# Tuning a minibinder's interface with a DUF669 domain-containing protein

The starting design is a helical minibinder of 63 residues that lays its third helix across the target, a DUF669 domain-containing protein.

Target sequence: MADMNTTTDRALGWDDEFTNISQDFVLLPEGEYYFEVTGMERARFEGSAKLPPCSMAKLTLKIFGGALGDTTVTHRLYLHTKTQGLLGAFFESIGQCKKGDTFRPRWNEVVGSKGRCKLGVHDYVKKSGDPGQSNEVNRFLPPLEEKAAPSQGWTQGEF

Starting binder sequence: SYYFDTLIRILNAGEPGQFQRAYEVLEEVEDEELKIQLIIRFEEVAQREGIDYSEFLDILENN

A model of the two together, with the target as the first chain:
Amino acid sequence: MADMNTTTDRALGWDDEFTNISQDFVLLPEGEYYFEVTGMERARFEGSAKLPPCSMAKLTLKIFGGALGDTTVTHRLYLHTKTQGLLGAFFESIGQCKKGDTFRPRWNEVVGSKGRCKLGVHDYVKKSGDPGQSNEVNRFLPPLEEKAAPSQGWTQGEF
Amino acid sequence: SYYFDTLIRILNAGEPGQFQRAYEVLEEVEDEELKIQLIIRFEEVAQREGIDYSEFLDILENN
Repeated sequence: MADMNTTTDRALGWDDEFTNISQDFVLLPEGEYYFEVTGMERARFEGSAKLPPCSMAKLTLKIFGGALGDTTVTHRLYLHTKTQGLLGAFFESIGQCKKGDTFRPRWNEVVGSKGRCKLGVHDYVKKSGDPGQSNEVNRFLPPLEEKAAPSQGWTQGEF
Repeated sequence: SYYFDTLIRILNAGEPGQFQRAYEVLEEVEDEELKIQLIIRFEEVAQREGIDYSEFLDILENN
């Protein structure tokens, strides 16, 4: 087995193995995408003009772009009744509730959950002054309903 | 993302009356929860860029 004594905090020799840890940034076109929640941080929102201080969840979402590749975006959920509809849309998307339900979120199950979203593109100006674009979640979408299987052994997996 | 992109273009341009124009864009938004989210994001960007946005807060409070 290769010796694992090499560490990340050292100079590299000309004959050392290098690991390509570079990342590609993918910009996806606007549209609907599946996502997975890959991270969540519980945090405190300090308030704004229209929303008082409250708890918030900082989500990290992996957006599956298929042949276009995947991208990662962040998204905040504010735990406040003024934005309760946005909370409901998220939890409905990941399958914890349906529209109209009263429910208790299962926060310990959020990371690893999958859902659907409308993904947008927004323009910004980089610190260099150059134009840039990045993806953002415009809204969460409910799960798609699968077609019911026939009663007698519908087994064709290509449907 | 139209609304957010428009708000950020206004903020980055930094022209006189920028905050009144941002308010006018926000008033086109019928969804109250979306409007709240847009305002939070707008304030966050202004804070990150070191832009004094107290005029915006005054406009929001007086309307």

Along helix 3, the binder's I36 and I40 cover a hydrophobic patch formed by the target's F45, L51 and Y78, while R41 and E44 form salt bridges with target E136 and R76, respectively. Binder E33 meets a short target helix at Q84–L86. Helices 3 and 4 both touch the target's S48–L51 loop, and helix 1 rests against a target strand at H122 and D123.

All structures and outcomes here come from computation, not from measurement. Each trial makes one substitution in the best design so far.

## Helix 1 and the target's S48–L51 loop

Trial 1 makes T6A in helix 1, where the threonine has no lasting contact with the target. By the model, the variant is about as likely to bind as the start, so T6 stays. The alanine also makes no stable contact, although the backbone of binder S1 gains a hydrogen bond to target N138.

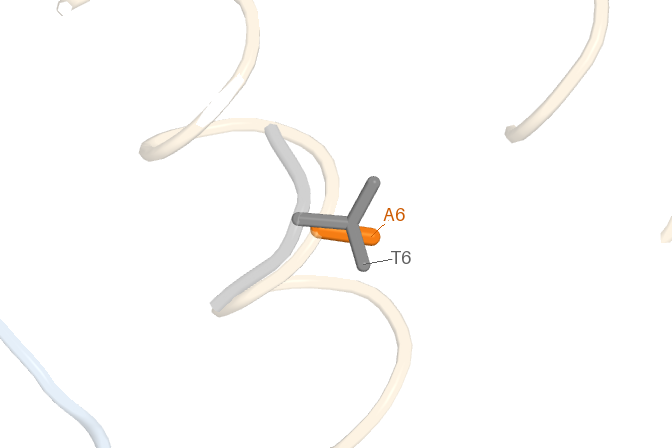
T6A, with the old side chain in gray and the new in orange; target residues, blue in other close-ups, are too distant to appear. In every panel, a dashed line is a polar contact in that particular model; the text goes by what most predictions agree on, which may be fewer bonds.

Trial 2, I39M, replaces an isoleucine lying against target K50. The model finds this design less likely to bind and cannot place it reliably. A flexible methionine may support the lysine less well than a compact, branched side chain does.

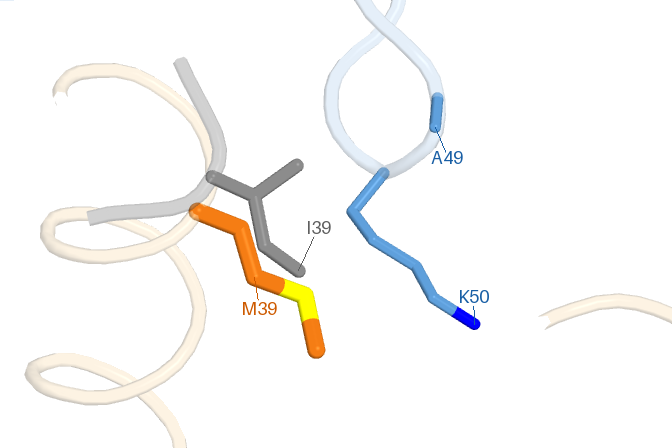
I39M beside target A49 and K50.

Trial 3 is E43M. The glutamate rests on target S48 and hydrogen-bonds to the backbone of A49. Binding is predicted to be less likely, and the binder's position becomes uncertain. Methionine has no carboxylate, so the lost backbone bond is a plausible cause.

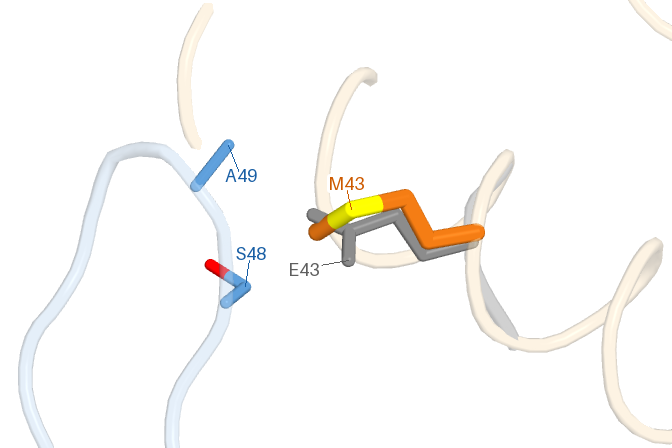
E43M laid onto the earlier design's pose, with target S48 and A49.

## The target's short helix

Trial 4, E33D, shortens a glutamate that touches target K82, T83, G85 and L86 and hydrogen-bonds to the backbone of the last two. The variant is less likely to bind, by the model, and has no dependable pose. Backbone NH groups at the start of a helix make good partners for a carboxylate, but aspartate may fall short of them.

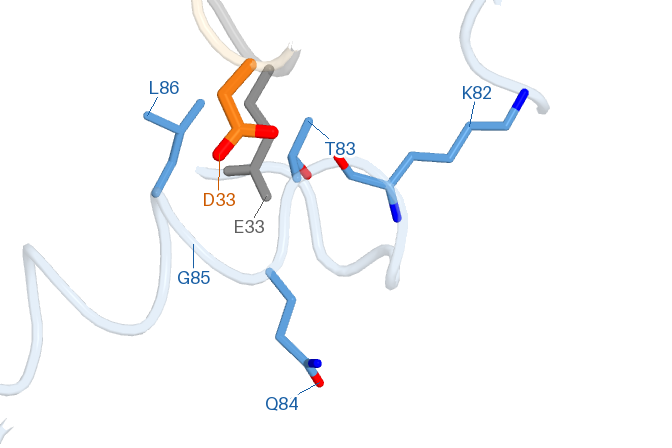
E33D with target K82 through L86.

Trial 5, E33F, puts an aromatic ring in place of that backbone-bonding glutamate. The model rates binding less likely and settles on no clear arrangement. Phenylalanine cannot make these hydrogen bonds, and its bulk apparently does not compensate.

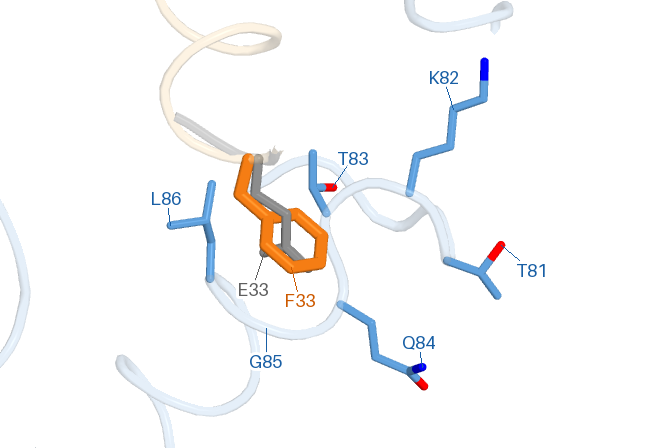
E33F laid onto the earlier design's pose, with target T81 through L86.

## The target strand and the rim of the interface

Trial 6 makes D5N. The aspartate lies against target H122 and hydrogen-bonds to the backbone of D123, close to that residue's own negative charge. This design is more likely to bind, by the model, and D5N is carried forward. N5 bonds to the backbones of target V121 and D123 and touches H122 and D123, while binder S1 gains hydrogen bonds to target E136 and N138. The neutral amide probably relieves repulsion while adding a hydrogen-bond donor.

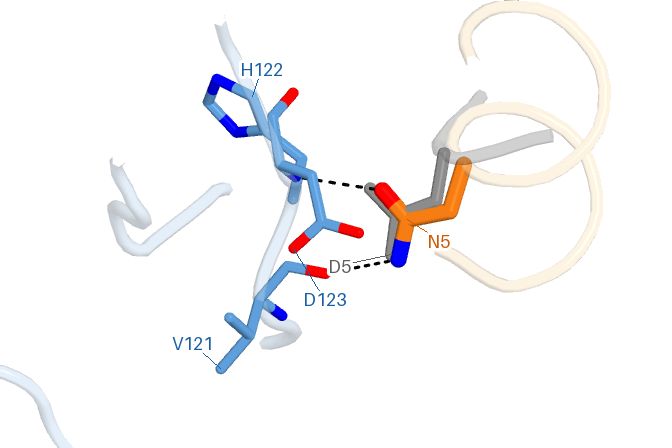
D5N with target V121, H122 and D123.

Trial 7, L34V, trims a helix 3 leucine that has no regular partner on the target. The prediction is that binding becomes more likely, so L34V joins D5N. The valine only grazes target L86, and the contacts do not explain the gain.

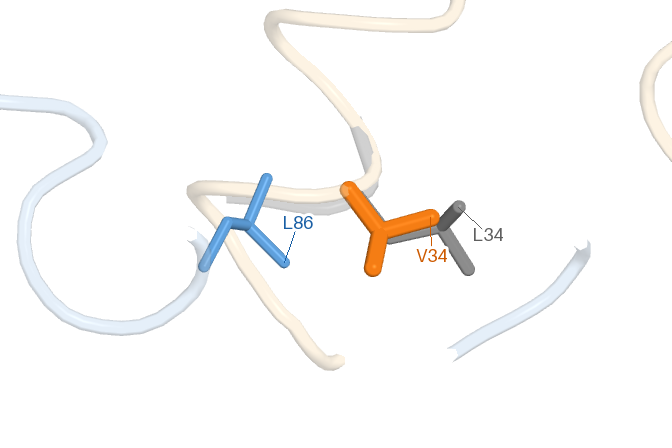
L34V near target L86.

Trial 8 makes L57R in helix 4, where the leucine just brushes target A49. The model judges this variant far less likely to bind. The arginine skims target G47, S48 and A49; the backbone of binder L60 gains a hydrogen bond to target K50, but binder E43 no longer rests on S48. A long, charged side chain may disturb how the binder meets this loop.

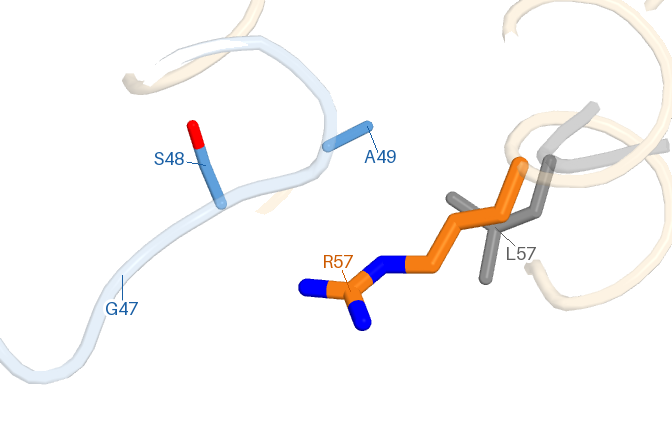
L57R with target G47, S48 and A49.

## Polar contacts of helix 3 and the N-terminus

Trial 9, E33T, returns to the glutamate bonded to the backbone of target G85 and L86. Binding is far less likely, by the model, and no trustworthy pose emerges. Threonine can hydrogen-bond, but it is uncharged and probably too short.

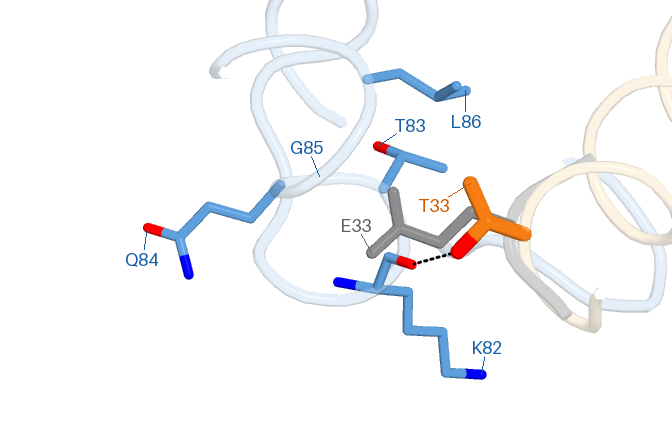
E33T with target K82 through L86.

Trial 10, E43L, replaces the glutamate that meets target S48 and A49. The design comes out far less likely to bind in the model, which leaves its placement unresolved. Like methionine, leucine offers a hydrophobic surface where the loop seems to need a polar acceptor.

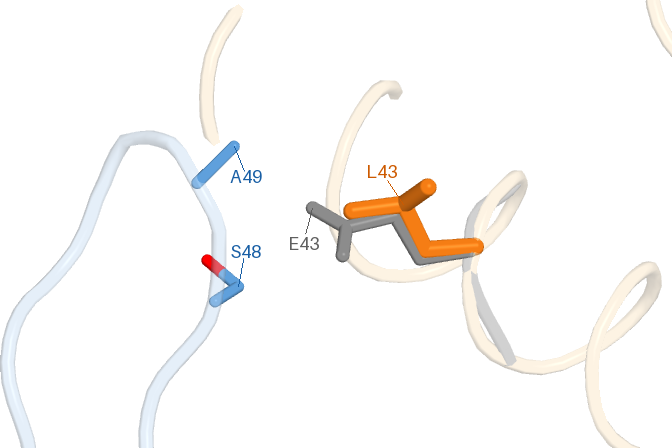
E43L laid onto the earlier design's pose, with target S48 and A49.

Trial 11 is S1I. The binder's first residue hydrogen-bonds to target E136, N138 and the backbone of V121. By the model, the substitution makes binding far less likely. Isoleucine merely leans on N138, and binder N5 loses its packing against H122, although binder N12 now touches target V125. The new packing appears to be a poor exchange for the serine's hydrogen bonds.

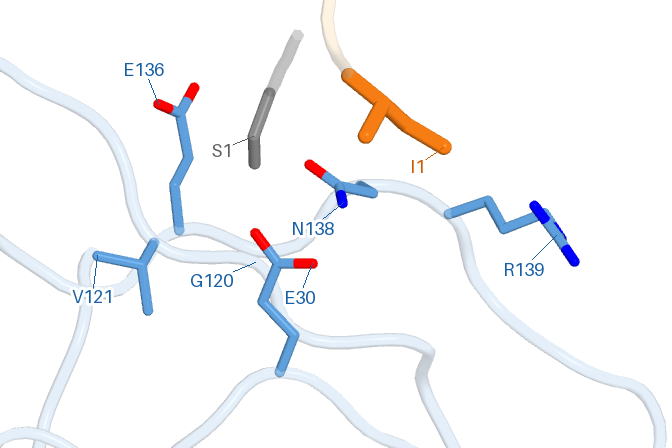
S1I among target residues including V121, E136 and N138.

Trial 12, E43D, keeps the charge but shortens the side chain that reaches target S48 and the A49 backbone. The variant is predicted to be far less likely to bind. Aspartate makes only faint contact with S48 and lacks the backbone bond, suggesting that charge is not enough without reach.

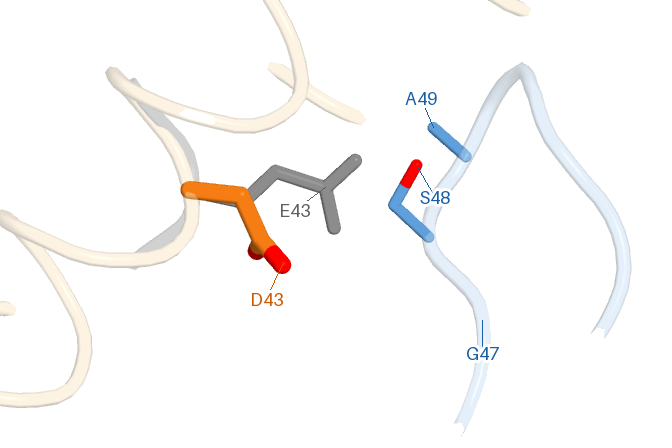
E43D with target G47, S48 and A49.

## The hydrophobic patch and its surroundings

Trial 13 makes Q37I, where the glutamine sits against target L86. The model finds the result far more likely to bind, and it becomes the best design so far, with D5N and L34V retained. I37 touches target Y78 as well as L86, probably extending the hydrophobic face formed by binder I36 and I40.

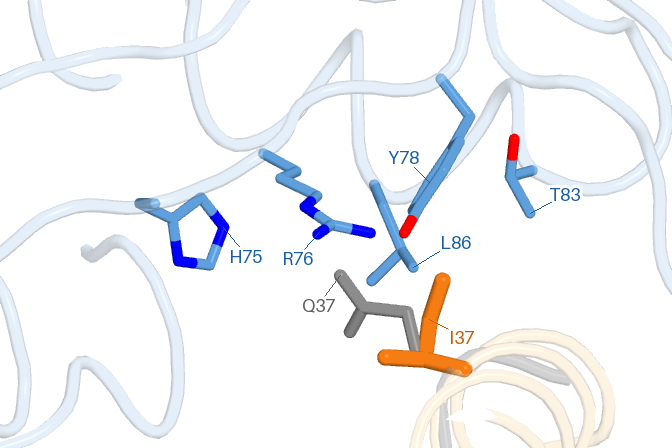
Q37I with target residues including Y78, T83 and L86.

Trial 14, E43Q, keeps the length but removes the charge of the residue facing target S48 and A49. Modelled binding is less likely. Glutamine preserves the bond to the A49 backbone but loses the packing against S48. A neutral amide is a weaker acceptor than a carboxylate, so this position seems to need both length and charge.

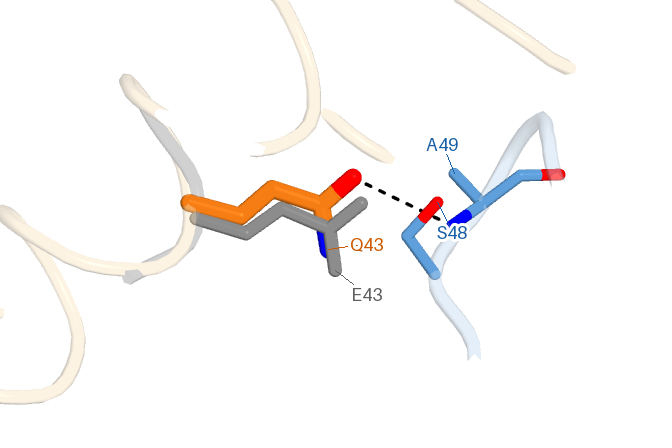
E43Q beside target S48 and A49.

Trial 15, L60F, enlarges a helix 4 residue resting on target K50. It leaves the design less likely to bind, by the model. Phenylalanine rests on the same lysine, so the contacts offer no clear reason.

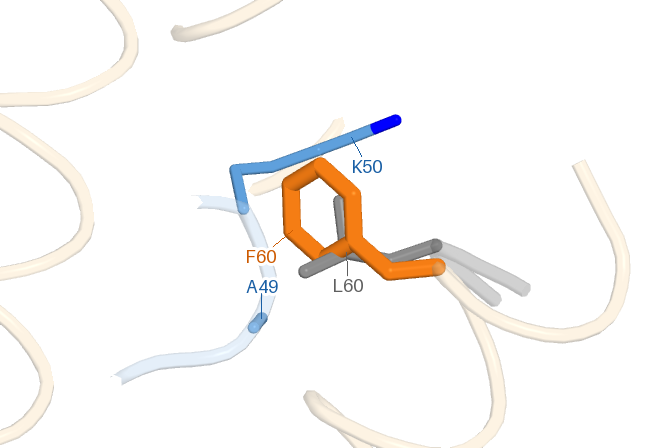
L60F with target A49 and K50.

Trial 16, E33Q, neutralizes the glutamate bonded to the start of the target's short helix. The model considers this variant less likely to bind. Glutamine keeps the backbone bonds to G85 and L86 and most of the packing, though not that against G85. The start of a helix carries a partial positive charge, which probably favors glutamate.

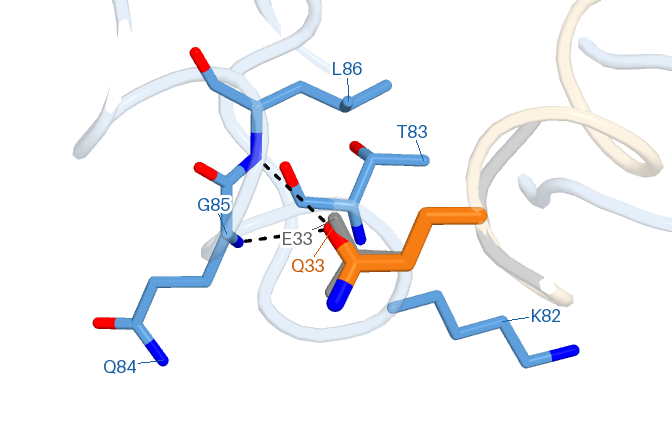
E33Q with target K82 through L86.

Trial 17, S1P, replaces the serine bonded to target V121, E136 and N138. Binding becomes less likely in the prediction. Proline holds no stable contact with the target and, like isoleucine, lacks the hydroxyl that appears to secure this end of the binder.

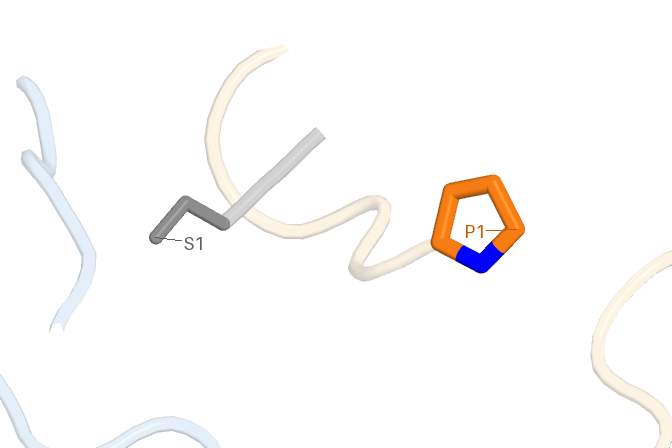
S1P, with the old binder laid onto the new pose and no target residue near enough to draw.

Trial 18, I37D, puts a carboxylate where isoleucine meets target Y78 and L86. By the model, this design is far less likely to bind. Aspartate scarcely reaches Y78 and loses the packing against L86. Shorter than glutamine and far more polar than isoleucine, it is probably costly to bury here.

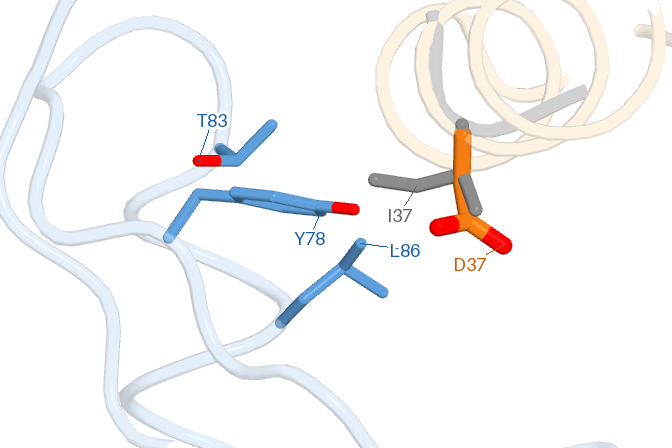
I37D with target Y78, T83 and L86.

## The whole interface

The best design overall comes from trial 13 and carries D5N, L34V and Q37I. It is far more likely to bind than the start, by the model, and its interface is predicted with confidence.

Final binder sequence: SYYFNTLIRILNAGEPGQFQRAYEVLEEVEDEEVKIILIIRFEEVAQREGIDYSEFLDILENN

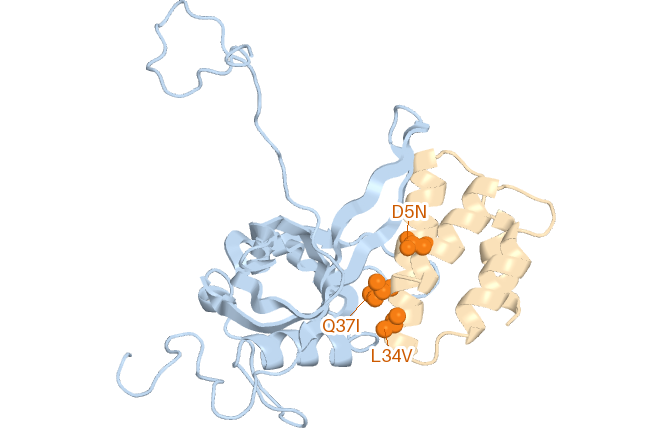
The final complex, with the target in pale blue, the binder in pale orange and the side chains changed by D5N, L34V and Q37I as orange spheres.

The predictions favor a hydrophobic center on helix 3, with isoleucines at binder positions 36, 37 and 40 covering target F45, L51, Y78 and L86. On either side, they favor glutamates at 33 and 43, which seem to combine the reach and charge suited to the target's backbone. At the target strand, they prefer a small hydrogen-bonding serine at position 1 and a neutral asparagine at 5. Binder I39 and L60 suit target K50 better than the replacements tried, and valine is preferred to leucine at 34 for unclear reasons. The salt bridges from binder R41 and E44 persist, though these residues, like I36 and I40, go untested.

The predictions argue against shortening or neutralizing E33 or E43, removing the hydroxyl at position 1, or placing arginine at 57. They also disfavor a negative charge beside target D123 or against Y78 and L86.